# Side-chain swaps in a minibinder against a DUF5063 protein

A tryptophan sat amid the helical face of the target, a DUF5063 domain-containing protein, with hydrophobic neighbours on one side and an acidic loop on the other. A 63-residue minibinder met this surface mainly through its first and third helices.

Target sequence: MNQSAAKIAHHFLSAVWDGNPPDESELIAALDQLLYNSHSVPFADCAEIDLDPPDRDYPELFKAVSVRFPALGYYPVVDPLETIDDEQTLADAIDDIADITNDLREVIWRDENLGADDAAWYFRLMYFHWGNHARRLSMYLHARQHG

Starting binder: MTALEKVKRIALRYLREHGVDVDADEDDFRAEMEAFEDFVEENGHTADVYGEMLKRVLDYFLR

A model of the two together, with the target as the first chain:
Amino acid sequence: MNQSAAKIAHHFLSAVWDGNPPDESELIAALDQLLYNSHSVPFADCAEIDLDPPDRDYPELFKAVSVRFPALGYYPVVDPLETIDDEQTLADAIDDIADITNDLREVIWRDENLGADDAAWYFRLMYFHWGNHARRLSMYLHARQHG
Amino acid sequence: MTALEKVKRIALRYLREHGVDVDADEDDFRAEMEAFEDFVEENGHTADVYGEMLKRVLDYFLR
Repeated sequence: MNQSAAKIAHHFLSAVWDGNPPDESELIAALDQLLYNSHSVPFADCAEIDLDPPDRDYPELFKAVSVRFPALGYYPVVDPLETIDDEQTLADAIDDIADITNDLREVIWRDENLGADDAAWYFRLMYFHWGNHARRLSMYLHARQHG
Repeated sequence: MTALEKVKRIALRYLREHGVDVDADEDDFRAEMEAFEDFVEENGHTADVYGEMLKRVLDYFLR
């Protein structure tokens, strides 16, 4: 069955931002559900309407995430598609949550203002971005719990 | 507005959000957008293809 991109986005954002902060196991579960359900979002076309979303305030969001999840931080990553000798880079769990939040909030804005097809289009367009953050963050949290 | 034009605007916004002075690199941005257009014509006008090219453009400017 096809699922709404906005519904999936709203479910994740509610799990992260409504009420008290989720614990790390709950955050992993929310990430798993987001990634699993993402494959059910139908292929769609963007709207032709020339309307852009409002400007975003990344520094403000980053601060809000850092206050909400003060135990999370930096972790090393390598690009799995590069050679074994490639240098590590530094990922940031706070940035992961902020970037996923920004992308999914735009999915909801697009659903409300441009239609469900545009929201689905954007959700899939940006999957490389929010999806990469989601999978990296999930692995980091797993390592914190069981590593 | 076409999907391609919307993706170009999304790319621009993302680069600016990350501190890239796109105006200083305007010729490079134009060249990347032309390569993007060629790739989409060869492989299809779908969100997955647009996403792959969007990632390649962002990787070029953020490295």

All structures and binding outcomes here were computed, and none was measured. Each candidate was built on the parent, meaning the best design so far.

## Aromatic positions facing the target's helices

The predicted outcome of Tyr14Phe was a gain in binding. On the binder's first helix, tyrosine had rested against target His129 and hydrogen-bonded to it. Phenylalanine gave up that bond, kept the ring contact and also met target Met126, suggesting that nonpolar packing mattered more here than the hydroxyl. The swap was carried forward.

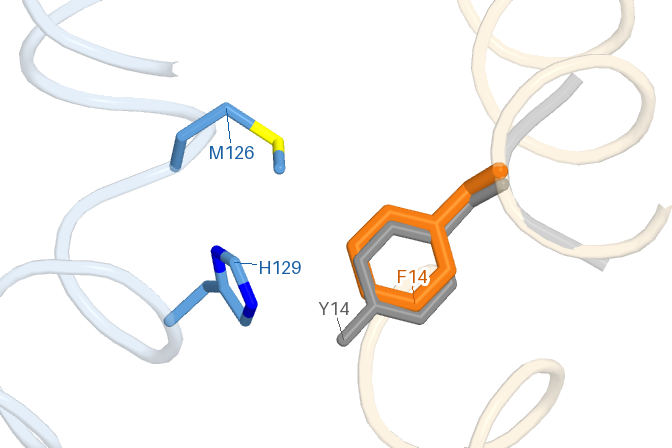
Tyr14Phe, with the old side chain in gray, the new one in orange, and target Met126 and His129 in blue. These views use one predicted model apiece and draw its polar contacts as dashes; a bond that most other predictions lack is treated as absent in the text.

The Tyr50Gln candidate seemed, as modelled, to bind more strongly than the parent. On the third helix, tyrosine had only grazed target Trp121 and Leu125, whereas glutamine formed a hydrogen bond with Trp121. A flexible amide probably suited the tryptophan's edge better than a loosely placed ring. This candidate became the parent.

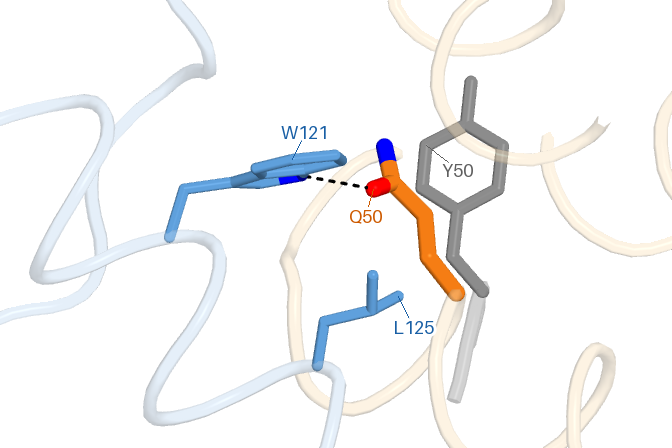
Tyr50Gln beside target Trp121 and Leu125.

## The hydrophobic centre

Against the target, Leu54Val made for a far worse predicted binder. This third-helix leucine had spanned target Leu125 and Phe128, but the shorter valine reached only Phe128, probably leaving a gap. Binder Arg13 also came near the like-charged target Arg110. Leucine stayed.

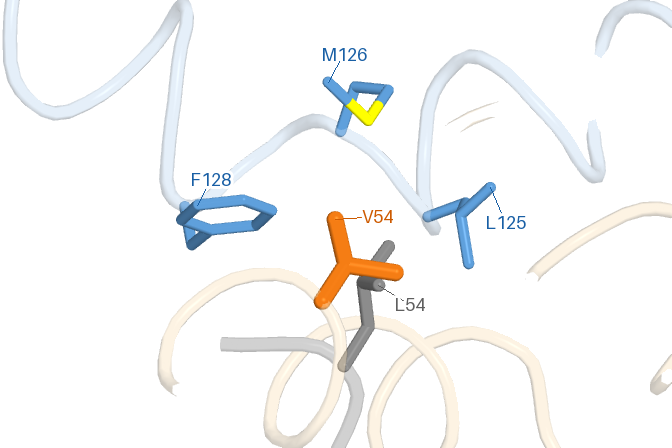
Leu54Val with target Leu125, Met126 and Phe128.

For Ile10Met, the computed binding verdict was strongly unfavorable. From the first helix, isoleucine had nestled against target Trp121 and Tyr122. Methionine kept those partners and added Leu125 and Met126, while binder Arg13 again approached target Arg110. The wider packing did not explain the loss, though a flexible chain may cost more to hold still than a branched one. The swap was dropped.

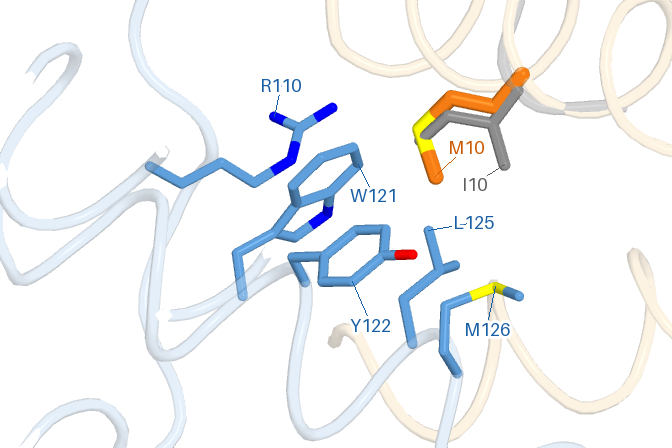
Ile10Met among target Arg110, Trp121, Tyr122, Leu125 and Met126.

The Phe14Arg candidate was predicted to associate less readily than the parent. Arginine exchanged packing against target Met126 and His129 for a salt bridge to Asp103 and a hydrogen bond to Tyr122, close to the target's positive Arg56. Elsewhere, binder Arg13 met target Pro53, and binder Leu58 lost target Phe128. The polar bonds apparently could not repay the lost packing and added repulsion, and phenylalanine remained.

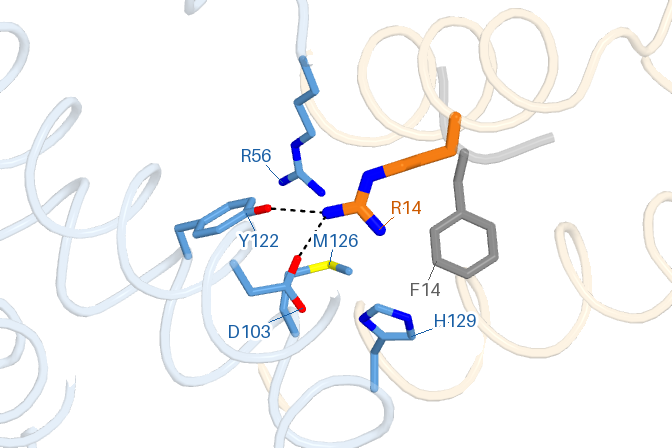
Phe14Arg with target Arg56, Asp103, Tyr122, Met126 and His129.

## The binder's loop and the charged rim

Once Leu12Lys and Thr46Asn were in the sequence, predicted affinity was higher. Position 12, on the first helix, had no lasting target contact before or after. In the loop preceding the third helix, asparagine settled against target Phe43, which threonine had merely brushed. That contact offered a plausible reason, but neither swap was tested alone. Both were carried forward.

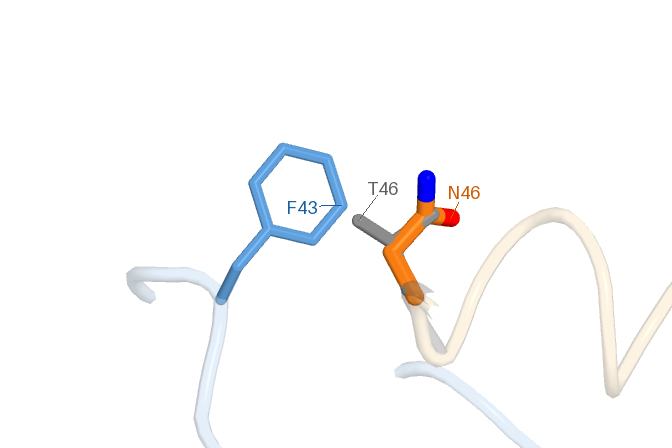
Thr46Asn beside target Phe43.

The outcome of Arg13Pro was a computed loss of binding. This first-helix arginine had formed a salt bridge with target Glu106, despite lying near the target's Arg56. Proline held no steady contact and, lacking a backbone amide hydrogen, may also have strained the helix. The parent was kept.

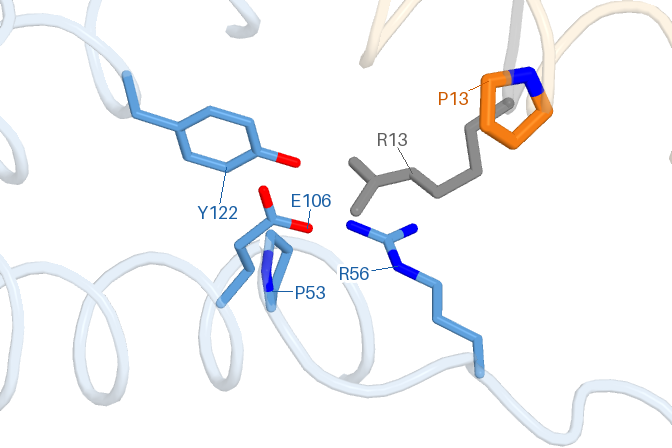
Arg13Pro with target Pro53, Arg56, Glu106 and Tyr122.

It seemed from the prediction that Arg13Leu bound less strongly than the parent. Leucine is comfortable in helices, yet it too lost the bridge to target Glu106 and found no replacement. This pointed to the missing charge pair as a cost shared with proline. The candidate was set aside.

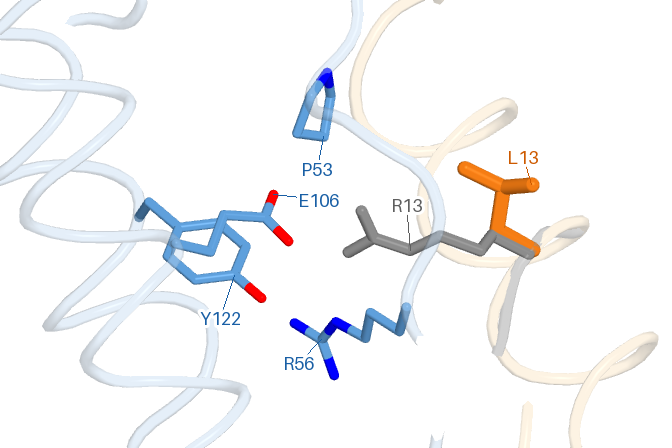
Arg13Leu with target Pro53, Arg56, Glu106 and Tyr122.

Asn46Trp made for a worse binder in the model. Both side chains lay against target Phe43, so the contacts left the difference unexplained. The binder's loop may have accommodated asparagine more easily than a bulky indole. Asparagine stayed.

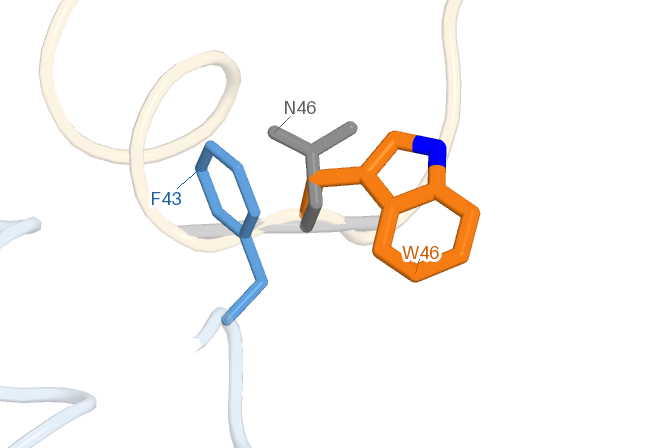
Asn46Trp next to target Phe43.

The predicted verdict on Arg13Glu was unfavorable. Reversing the charge removed the salt bridge to target Glu106 and placed a carboxylate near target Asp55. Together with the proline and leucine results, this suggested a preference for positive charge, and arginine was retained.

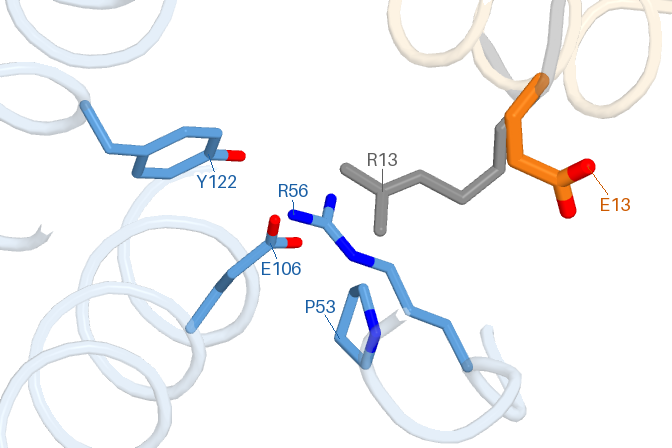
Arg13Glu with target Pro53, Arg56, Glu106 and Tyr122.

The Glu17Asp candidate was expected to associate about as readily as the parent. In the parent, this first-helix glutamate only skimmed target Arg56, and the shorter aspartate did likewise. Trimming such a marginal contact apparently mattered little. The swap was not adopted.

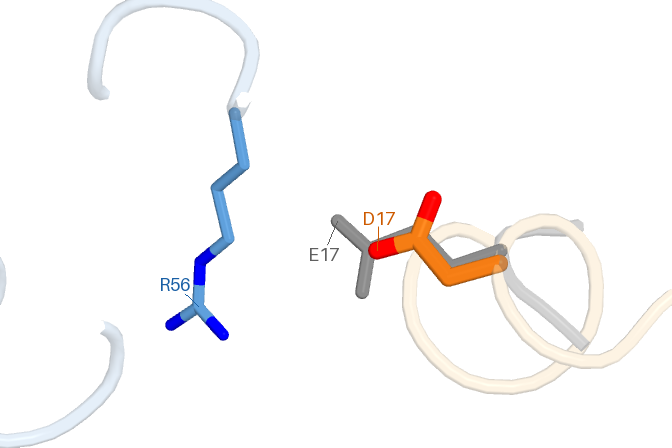
Glu17Asp near target Arg56.

With Asn46Tyr and Gln50Glu in place, computed affinity was much lower. Tyrosine lost the loop's contact with target Phe43. Glutamate preserved the hydrogen bond to target Trp121 but brought a charge beside a hydrophobic surface, where shedding water can be costly. Binder Asp48 also lost its salt bridge to target Arg124. Either swap could have been responsible, and neither was kept.

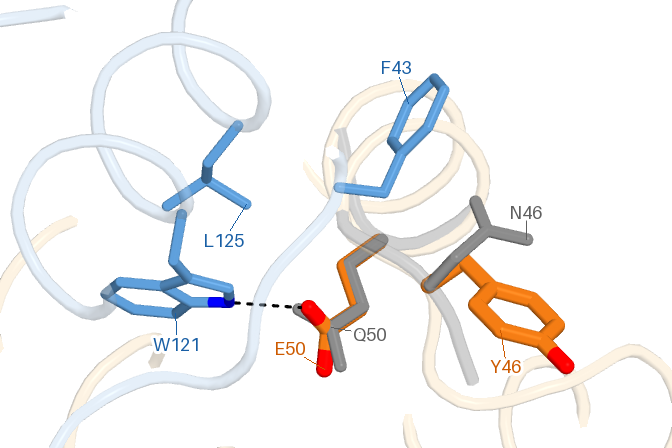
Asn46Tyr and Gln50Glu with target Phe43, Trp121 and Leu125.

## The acidic loop and the neighbouring helical face

The predicted outcome of Arg9Tyr with Arg13Asp was a large loss of binding. On the first helix, Arg9 had formed salt bridges with target Asp50 and Asp52, whereas tyrosine managed only packing and a hydrogen bond with Asp52. Aspartate at position 13 lost target Glu106. Binder Lys6 also lost its bridge to target Asp118, although it escaped the like-charged Arg110. The combined loss of charge pairing was the likely cause, and the parent stood.

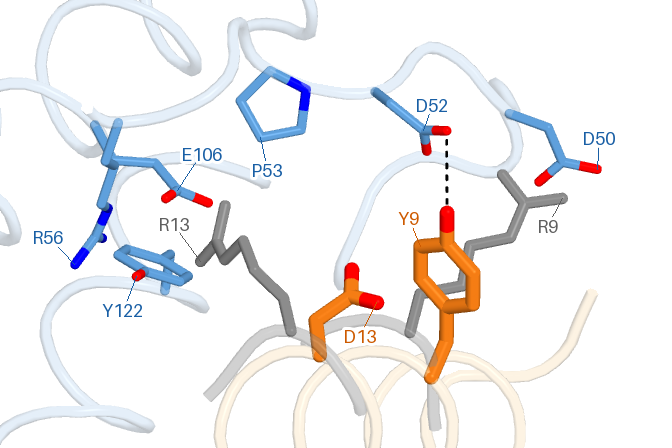
Arg9Tyr and Arg13Asp with target Asp50, Asp52, Arg56 and Glu106.

As modelled, Val7Tyr seemed to bind far less strongly than the parent. Both residues lay against target Trp121 and Leu125 from the first helix, so the partners alone gave no explanation. A large ring may have crowded a space that fitted valine. The swap was discarded.

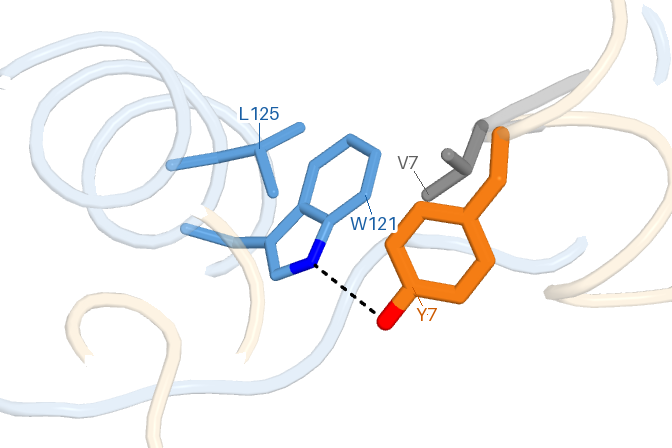
Val7Tyr beside target Trp121 and Leu125.

Together, Arg9His and Glu17Leu made for a much worse predicted binder. Histidine touched and hydrogen-bonded to target Asp52, but the salt bridges to Asp50 and Asp52 were gone. Leucine leaned on target Arg56, while binder Arg13 met target Pro53 and neared Arg110. The lost bridges were a plausible cause, although the pairing prevented separate blame. Neither swap was retained.

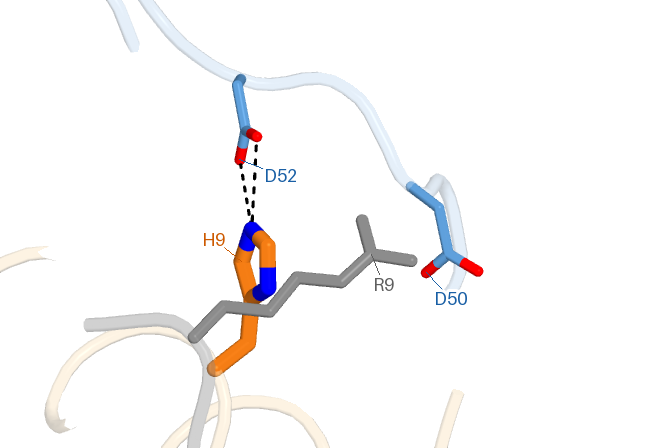
Arg9His with target Asp50 and Asp52.

When Leu54Val was tried on the current parent, the computed verdict was again strongly unfavorable. Valine kept target Phe128 and lost Leu125, as before. This time binder Val7 also lost Leu125, while binder Ile10 picked it up. Binder Glu17 gained a salt bridge to target Arg56, and binder Arg13 approached target Arg110. These rearrangements apparently could not replace leucine's reach, and leucine stayed.

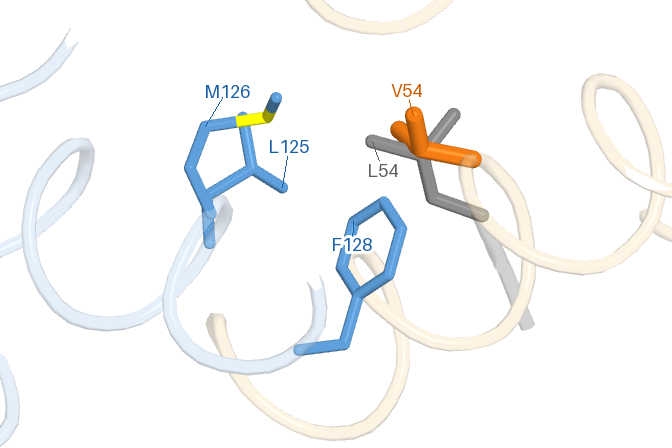
Leu54Val among target Leu125, Met126 and Phe128.

The candidate carrying Arg9Asn and Leu54Trp was predicted to associate far less readily than the parent. Tryptophan kept target Leu125 and Phe128 and added Met126, but asparagine let go of the acidic loop. Binder Met1 lost its backbone hydrogen bond to target Glu48, and binder Lys6 parted from target Asp118 and Arg110. Lost charge, added bulk or both may have unsettled the interface. The parent was unchanged.

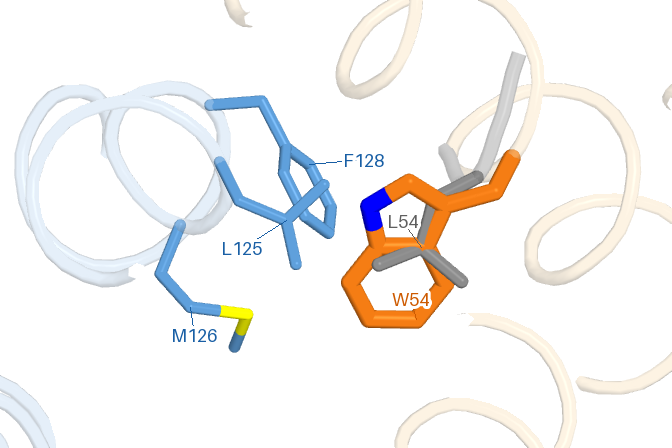
Leu54Trp with target Leu125, Met126 and Phe128.

## The whole interface

The best design carried Leu12Lys, Tyr14Phe, Thr46Asn and Tyr50Gln. Its predicted binding was far better than that of the start, and its interface was modelled with confidence.

Final binder: MTALEKVKRIAKRFLREHGVDVDADEDDFRAEMEAFEDFVEENGHNADVQGEMLKRVLDYFLR

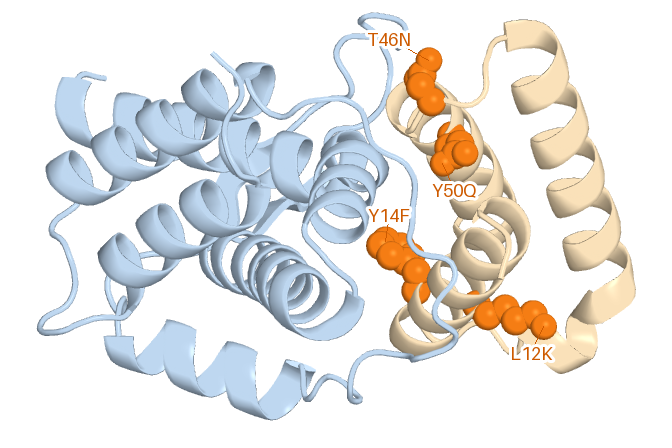
The final complex, with the target in pale blue, the binder in pale orange and the side chains that differ from the start as orange spheres.

The predictions favored positive side chains along the binder's first helix: Lys6 facing target Asp118 and the loop backbone, Arg9 facing Asp50 and Asp52, and Arg13 facing Glu106. Against the target's hydrophobic face, from Trp121 to His129, they favored closely fitting nonpolar residues, namely binder Val7, Ile10, Phe14 and Leu54, with Ala47, Lys55 and Leu58 supplying further packing. At the edge, the best design used neutral amides, with binder Gln50 bonded to target Trp121 and binder Asn46 against target Phe43, beside the bridge from binder Asp48 to target Arg124.

The predictions argued against shortening binder Leu54, placing bulky rings at positions 7 or 46, putting methionine at 10 or arginine at 14, and removing the positive charge at 13. Replacing Arg9 or making position 50 acidic also looked risky, though both were seen only in paired swaps. Overall, they favored matched charge and side-chain shape over simply touching more of the target.